The most distinctive feature of this site is an arginine on a strand of the target, with a second arginine close enough that a single acidic side chain can reach both. Around this positive patch lie a run of backbone open to hydrogen bonding and a mostly nonpolar area built from strand and helix. The target is a DUF1330 domain-containing protein from Maritimibacter, and the binder is a nanobody. Structures and outcomes alike are computed, not measured: a model judges how each change affects the interface, and whether any design really binds is unknown.

Target sequence: MGYEIEMRLWVRPGEDAGFQDYGSRTVAIMARHGARLLDVARPDAVNGPQEILRLRFPSQEAFGAYREDPALAALSDLRARVVKKTEVTA

Starting nanobody sequence: QVQLQESGGGLVQAGGSLRLSCAASGGVSDINVMAWFRQAPGKAREFAAGIDISDGSTDYEDSVKGRFTISRDNAKNTMYLQMNSLKPEDTAVYYCAALLMPIDGGYSRTSVYQYWGKGTQVTVSS

Backbone model:
């Protein structure tokens, strides 16, 4: 069954390369917590998110463990530089 | 960070063969799928072949089945595309791509890949 989420990410102007770096690092961390990728979209909308991830974690507890992973916390400065906004829906 | 380097492109006559290589470096232990895409002039980039690293299973676009074979050498972190019986319509830039997460629903779409090589030109003359 699993715990399905959608993450919508807005990227700060001029930070596309840094955002790709941040994204690849967070995807690797999510995978260590059992996440599976369902889909990725990169809409062309001016005011919308630049990336939408659909994911399935094994459980809500697994998603919570990902969010508290020290490896993710170590990316906080990079995240602040490149990510404007994040929306998560379950 | 994963870096991908393609090689092996070139000019070949129809009916000939080429072998493409994609060397992966950096965070290679995070790779779950490696794939080849191709882009003919004026066309969208399209899936050609892919290999799931976890179980070795492969997938192919219908037009290349039986002619192309994807494989990998784990010791060298290198993926190969053996292309036989080449046709002029195989002319394209061939790109290596890497996907860092297990995936449901297939991996033939470009949007799910995190890393791409710069591409290598394959030209098949008649």
């Amino acid at each position: 069954m699993g715990y399905e989420i959608e993450m919508r990410l807005w990227v700060r102007p001029g930070e596309d390369a840094g955002f790709q770096d941040y994204g690849s690092r967070t995807v690797a961390i999510m995978a260590r917590h059992g996440a599976r990728l369902l889909d990725v979209a990169r809409p062309d909308a001016v005011n919308g998110p630049q990336e939408i991830l659909r994911l399935r974690f094994p459980s809500q507890e697994a998603f919570g463990a990902y969010r508290e992973d020290p490896a993710l916390a170590a990316l906080s400065d990079l995240r602040a530089r490149v990510v404007k906004k994040t929306e998560v829906t379950a | 960070q994963v870096q991908l380097q393609e090689s092996g492109g070139g000019l070949v006559q129809a009916g000939g063969s080429l072998r493409l290589s994609c060397a992966a470096s950096g965070g290679v232990s995070d790779i779950n799928v490696m794939a080849w895409f191709r882009q003919a002039p004026g066309k969208a980039r399209e899936f050609a072949a892919g290999i799931d690293i976890s179980d070795g299973s492969t997938d192919y676009e219908d037009s290349v089945k039986g002619r192309f074979t994807i494989s990998r050498d784990n010791a060298k972190n290198t993926m190969y595309l053996q292309m036989n019986s080449l046709k002029p319509e195989d002319t394209a830039v061939y790109y290596c791509a890497a996907l860092l997460m297990p995936i449901d629903g297939g991996y033939s779409r470009t949007s799910v890949y995190q890393y791409w090589g710069k591409g290598t030109q394959v030209t098949v003359s008649s």

Residues are numbered sequentially along each chain. The arginine pair is target Arg36 and Arg56, and the starting binder meets it with Asp104, in the third binding loop (CDR3). In the same loop, Met101 sits among target Val27, Met30, Ala31, Leu37 and Leu55, while Arg109 forms a salt bridge with target Asp39. From CDR1, Asp30 rests against target Ala28. Each trial changes the running best, and a variant replaces it only if it ranks better.

The first trial makes the mutation Thr110→Glu in CDR3. Thr110 has no lasting contact with the target. The variant ranks about level with the starting design, which stays the running best. Glu110 finds no lasting partner either, so a negative charge here probably just faces solvent.

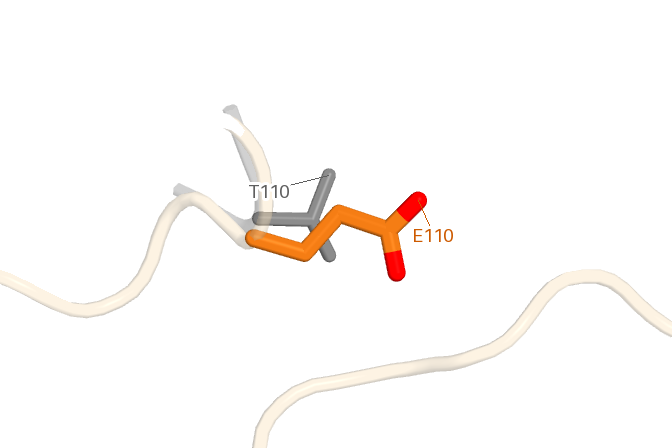
Thr110→Glu in close-up, with the old side chain gray and the new one orange; no target residue (blue) is close enough to be drawn. Throughout, dashed lines are the polar contacts of just the one model drawn; the discussion ignores those that don't recur across predictions.

Next come Leu100→Ile and Val112→Phe together. Leu100 lies against target Ser24, and Val112 against target Leu37. The pair ranks worse and is dropped. Ile100 now meets Val27 and Ala28, while Phe112 covers Leu37, Asp39 and Val40. More contact has not helped, and the contacts don't say why; the bulk of Phe112 may carry a cost.

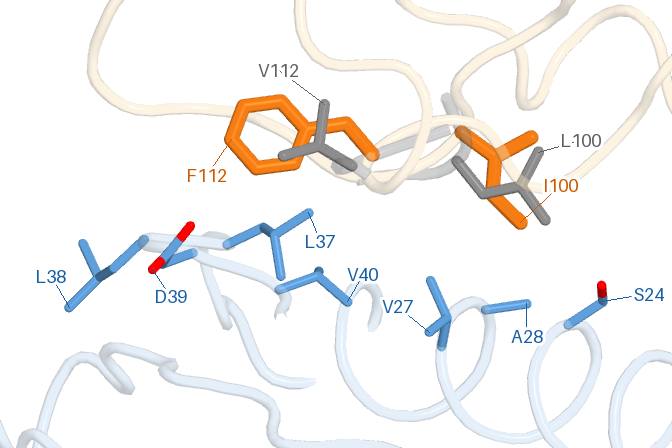
Leu100→Ile and Val112→Phe, with target residues including Val27, Ala28, Leu37 and Val40.

Ser111→Gly is tried alone. The Ser111 side chain hydrogen-bonds to the backbone of target Val40, and its own backbone bonds to Arg42. Without that side chain, the design ranks far worse, and the running best is unchanged. The model no longer places the loop with confidence, so new contacts can't be read. Glycine has no hydroxyl to offer, which likely contributes.

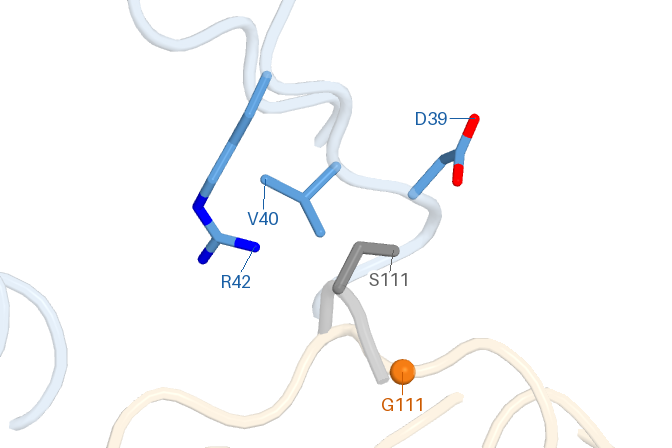
Ser111→Gly, with target Asp39, Val40 and Arg42.

The following trial pairs Met101→Phe with Pro102→Ala. Met101 fills the nonpolar area described above, and Pro102 rests on target Arg36 while sharing a backbone-to-backbone hydrogen bond with Leu37. This variant ranks far worse, and the starting design is kept. Its pose is too uncertain to interpret. A rigid aromatic ring may fit less easily than flexible methionine, but the two mutations can't be separated.

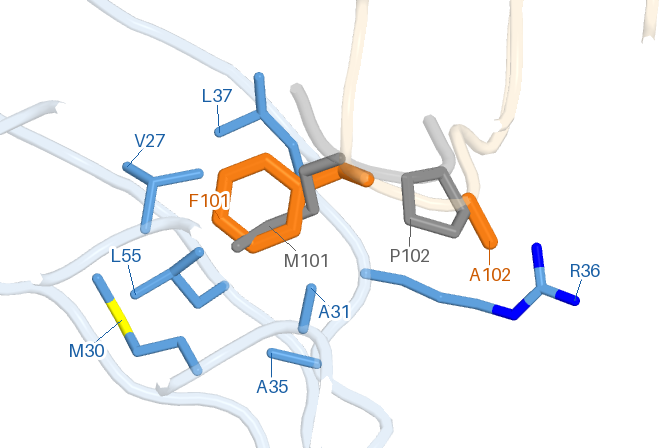
Met101→Phe and Pro102→Ala, with target residues including Val27, Met30, Arg36, Leu37 and Leu55.

Now Asn32→Tyr in CDR1 joins Ile103→Thr in CDR3. Asn32 has no lasting contact; Ile103 lies against target Leu37 and bonds to Arg36 through its backbone. Together they rank better, and both are carried forward. Thr103 keeps the backbone bond to Arg36 and adds one from its side chain to the backbone of Leu37, while Asp104 loses its backbone bond there. Tyr32 shows no lasting contact in this model. The new hydroxyl may help at position 103, but credit can't be divided.

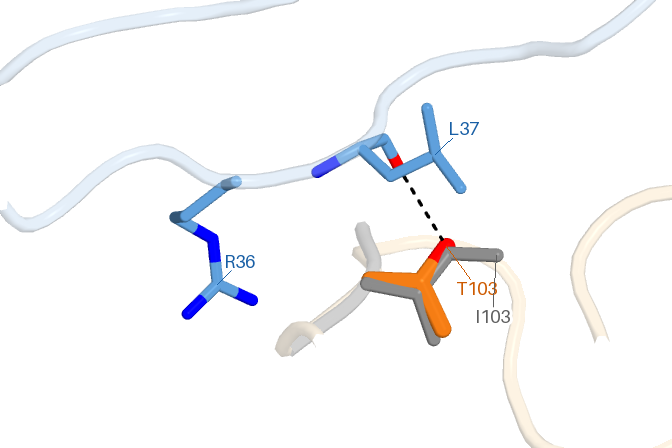
Ile103→Thr, with target Arg36 and Leu37.

Asp30→Ser and Asp104→Gly are introduced together. Asp30 touches target Ala28, and Asp104 makes salt bridges with both Arg36 and Arg56. The result ranks far worse, so both aspartates stay. No reliable contacts remain to describe. Removing the negative charge opposite two arginines is a likely reason, though Asp30→Ser may also contribute.

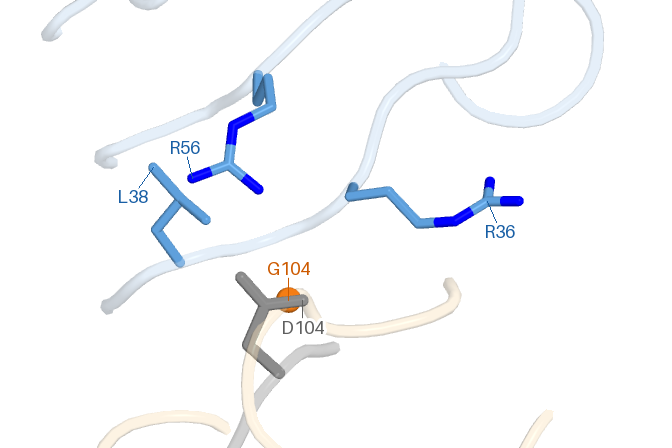
Asp104→Gly, with target Arg36, Leu38 and Arg56.

Leu100→Ser and Ser111→His follow. Leu100 lies only lightly against target Ser24, Val27, Ala28 and Ala31; Ser111 bonds to Arg42 through its backbone. The variant and the running best rank about the same, so nothing is carried forward. The binder shifts on the target: His111 settles against Phe19, Gln20 and Glu51 and pairs backbone-to-backbone with Ser24, while Asp104 loses its salt bridge with Arg56. Gains and losses may simply offset each other.

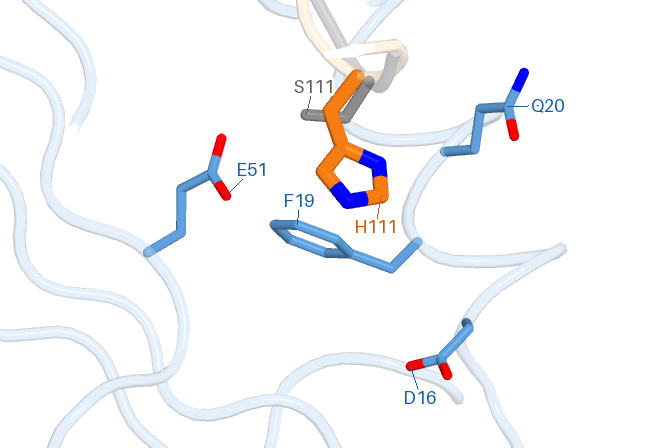
Ser111→His, with the old binder laid onto the new pose and target Asp16, Phe19, Gln20 and Glu51 drawn.

A single mutation, Asp104→Glu, returns to the arginine pair. Asp104 holds salt bridges with Arg36 and Arg56. Glu104 ranks better and joins the running best. It keeps both salt bridges, lies against Leu38 and regains the backbone bond with Leu37, though Thr103 gives up its side-chain bond there. Glutamate has the same charge on a longer chain, which probably lets it serve both arginines with more contact alongside.

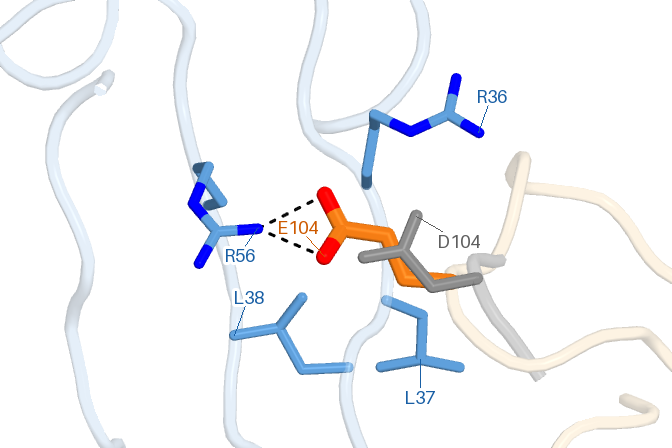
Asp104→Glu, with target Arg36, Leu37, Leu38 and Arg56.

Leu100→Trp and Met101→Val change two neighbors at once. Leu100 makes its light contacts near target Ala28, and Met101 still reaches from Val27 to Leu55. Far worse is where this pair ranks, and neither mutation is kept. The model gives no dependable pose. One residue has become much larger and the other smaller, so a mismatch in size is plausible, with the blame unassigned.

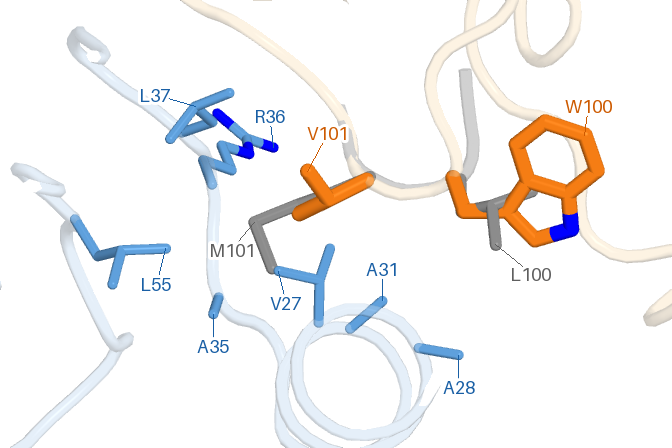
Leu100→Trp and Met101→Val, with target residues including Val27, Ala28, Ala31, Leu37 and Leu55.

Tyr32→Pro tests the CDR1 position by itself. In the running best, Tyr32 rests against target Ala31. The proline variant ranks far worse, leaving Tyr32 in place. Pro32 touches nothing lastingly; Asp30 loses Ala28, Met101 loses Ala31, and Glu104 loses its backbone bond with Leu37. Several new hydrogen bonds appear elsewhere without rescuing the ranking. Proline lacks tyrosine's aromatic ring, a likely part of the loss.

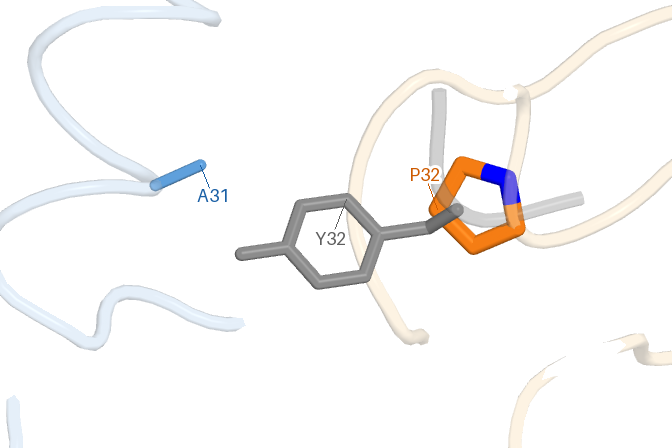
Tyr32→Pro, with target Ala31.

Met101→Tyr is also made alone. Met101 touches Val27, Met30, Ala31, Ala35, Arg36, Leu37 and Leu55 of the target. With tyrosine there, the design ranks far worse and is set aside. Its contacts can't be read reliably. Tyrosine is bulkier and carries a polar hydroxyl, a probable handicap in mostly nonpolar surroundings.

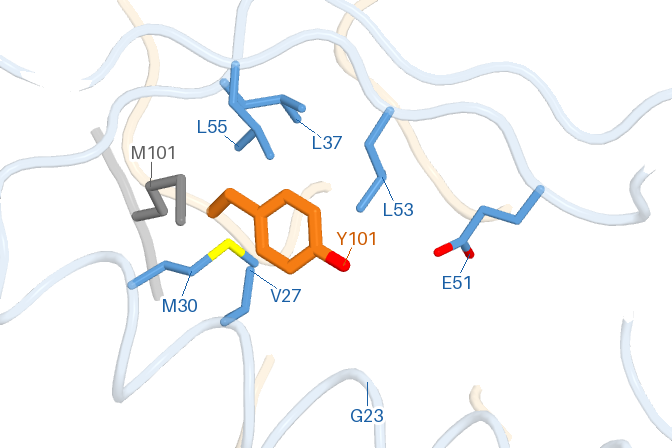
Met101→Tyr, with target residues including Val27, Met30, Leu37, Leu53 and Leu55.

Leu100→Phe is then combined with Glu104→Asp. Leu100 has only light contacts, whereas Glu104 bridges Arg36 and Arg56. The combination ranks far worse, and Leu100 and Glu104 remain. Phe100 brushes Val27 and Ala31; Asp104 keeps Arg56 but loses the salt bridge with Arg36. The shorter acid probably reaches less well, in line with the earlier trial of Glu104 alone, but Phe100 may add to the loss.

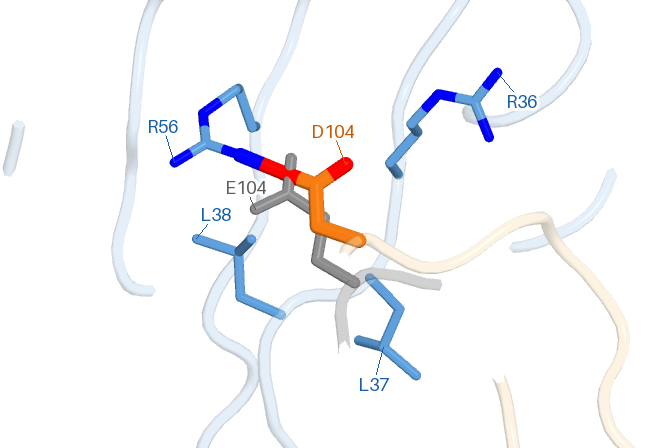
Glu104→Asp, with target Arg36, Leu37, Leu38 and Arg56.

Two valines come next: Leu100→Val and Thr103→Val. Leu100 lies loosely near target Ala28, and Thr103 bonds to Arg36 through its backbone. This design ranks far better and becomes the running best. The pose shifts, with Val100 against Ala28 and Val103 against Leu37. Gly106 gains a backbone bond to Asp39, while Arg109 loses its salt bridge with that residue. Compact nonpolar side chains plausibly suit these nonpolar neighbors, but the trial doesn't show which valine matters more.

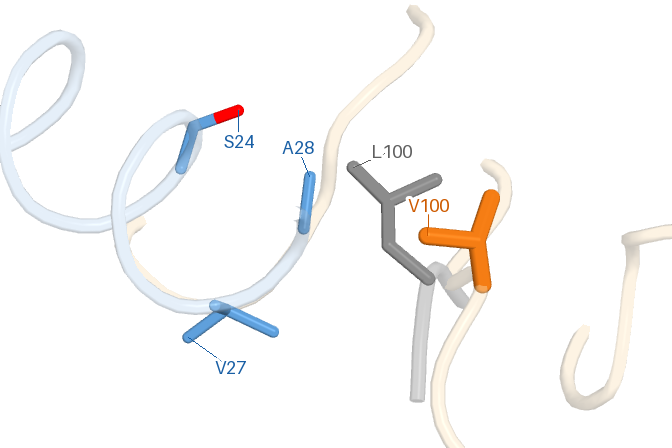
Leu100→Val, with target Ser24, Val27 and Ala28.

Glu104→Trp and Tyr107→Trp put two large aromatics into CDR3. Glu104 bridges both arginines, and Tyr107 comes only loosely near target Leu37 and Val40. The double mutant ranks far worse, so neither tryptophan is retained. The modelled pose is not reliable enough to list contacts. Tryptophan at 104 brings no negative charge for the arginines, a likely problem, while the effect of Trp107 stays unknown.

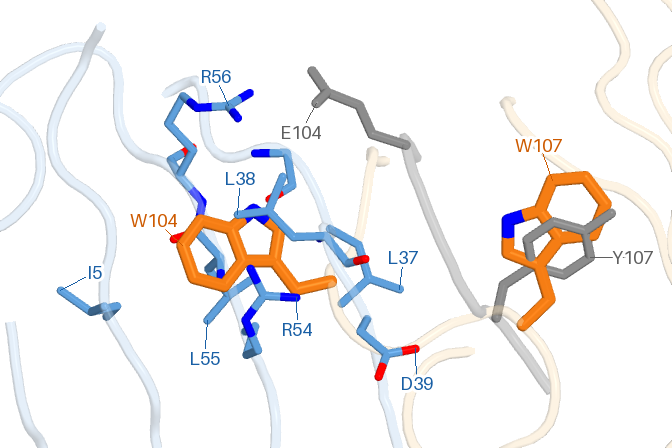
Glu104→Trp and Tyr107→Trp, with the variant laid onto the earlier design's pose and target residues including Arg36, Leu37, Asp39 and Arg56 drawn.

Ser111→Arg stands alone. In the shifted pose, Ser111 pairs backbone-to-backbone with target Ser24, and its side chain bonds to Glu51. Arginine ranks far worse, and Ser111 is kept. The pose moves again: Arg111 forms a salt bridge with Asp39, its side chain bonds to the backbone of Val40, and its backbone bonds to Arg42. These contacts look favorable and don't explain the drop; the bulk of arginine may disturb the previous arrangement.

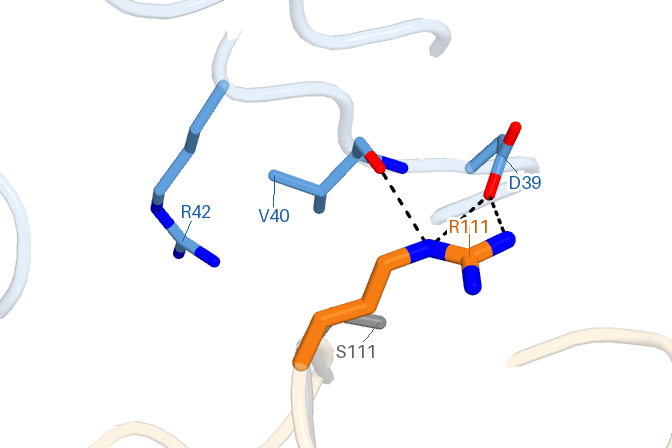
Ser111→Arg, with the old binder laid onto the new pose and target Asp39, Val40 and Arg42 drawn.

Gly105→Asn and Tyr107→His are made together. Gly105 pairs backbone-to-backbone with target Leu38, and Tyr107 makes only loose contacts. The outcome ranks far worse, so the running best holds. Asn105 keeps the backbone pairing, adds a side-chain bond to the Leu38 backbone and rests against Asp39, while His107 has no lasting contact. Yet Glu104 loses Arg36 and Gly106 loses its bond to Asp39. Asparagine's added bulk may disturb the loop.

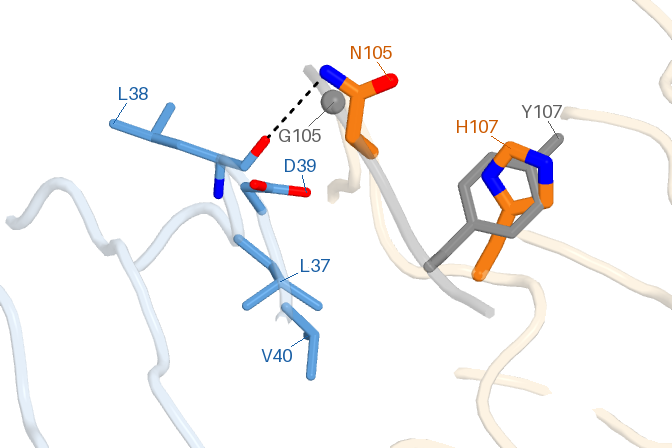
Gly105→Asn and Tyr107→His, with target Leu37, Leu38, Asp39 and Val40.

Val103→Thr is paired with Gly106→Ser. Val103 lies against target Leu37, and Gly106 makes backbone hydrogen bonds with Asp39 and Val40. Again the variant ranks far worse, and valine and glycine stay. Thr103 has only slight contact with Arg36 and Leu37, Ser106 loses both backbone bonds, and Glu104 loses Arg36 as the pose shifts. A polar side chain may suit the Leu37 contact less well, but the added side chain at 106 is equally suspect.

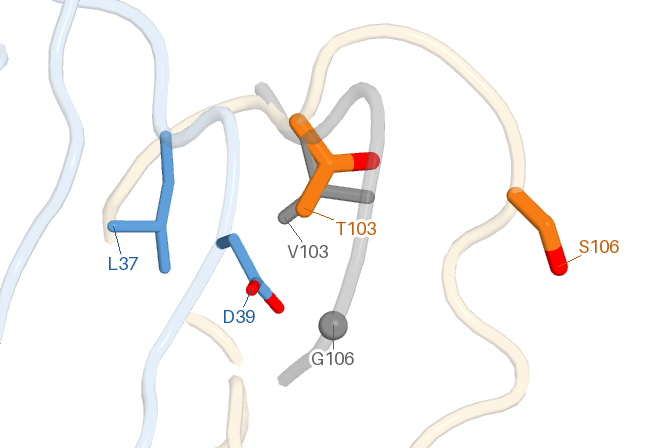
Val103→Thr and Gly106→Ser, with target Leu37 and Asp39.

Pro102→Ile and Ser111→Ile are tried as a pair. Pro102 rests on target Arg36 and pairs with the Leu37 backbone; Ser111 bonds to Ser24 and Glu51. They rank far worse and are not carried forward. Ile102 preserves the contacts of Pro102, whereas Ile111 only grazes Val40 and Arg42. Isoleucine's side chain can't hydrogen-bond to Glu51, a likely contributor, though Ile102 isn't cleared.

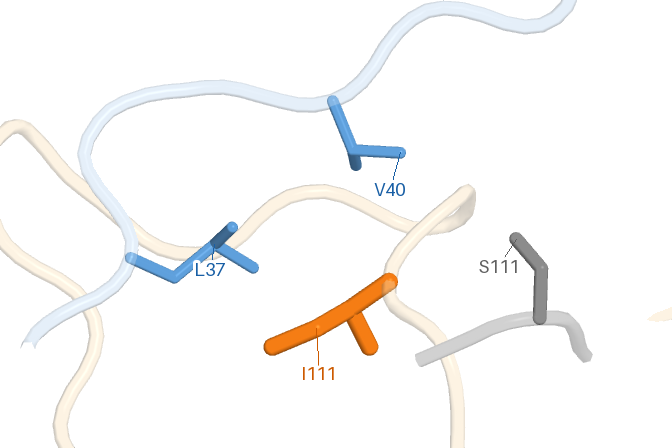
Ser111→Ile, with the old binder laid onto the new pose and target Leu37 and Val40 drawn.

The overall best is therefore the design with Tyr32, Val100, Val103 and Glu104, which ranks far better than the starting nanobody.

Sequence of the best design: QVQLQESGGGLVQAGGSLRLSCAASGGVSDIYVMAWFRQAPGKAREFAAGIDISDGSTDYEDSVKGRFTISRDNAKNTMYLQMNSLKPEDTAVYYCAALVMPVEGGYSRTSVYQYWGKGTQVTVSS

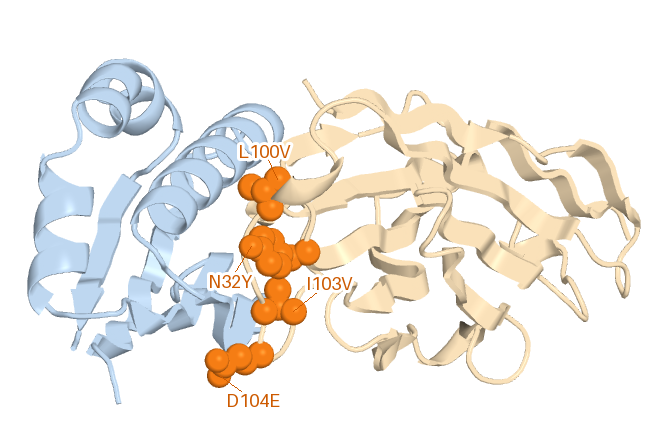
The whole complex, with the target pale blue, the binder pale orange and the side chains that differ from the start shown as orange spheres.

For this target, the predictions favor a CDR3 that combines one acid, a nonpolar stretch and close backbone pairing. Position 104 needs a negative charge for Arg36 and Arg56, and glutamate ranks better than aspartate when tested alone. Position 101 favors methionine among nonpolar neighbors; tyrosine alone ranks far worse, and phenylalanine and valine also fare badly, though in company with other mutations.

Valine at both 100 and 103 belongs to the best design, facing Ala28 and Leu37, but its two contributions remain unseparated. Large aromatics at 100 appear only in poorly ranked pairs. Position 111 favors a small polar serine: glycine and arginine each rank far worse alone, while histidine, paired with Ser100, holds level in an earlier background. Tyrosine at 32 is preferred to proline.

Keeping Pro102, Gly105 and Gly106 is the cautious choice, since every pair that changes one of them ranks far worse, though none was tested alone. Position 110 tolerates glutamate in the starting design. The broader lesson is to protect the acid, the methionine and the backbone pairing together, because extra contacts alone often fail to improve the predicted ranking.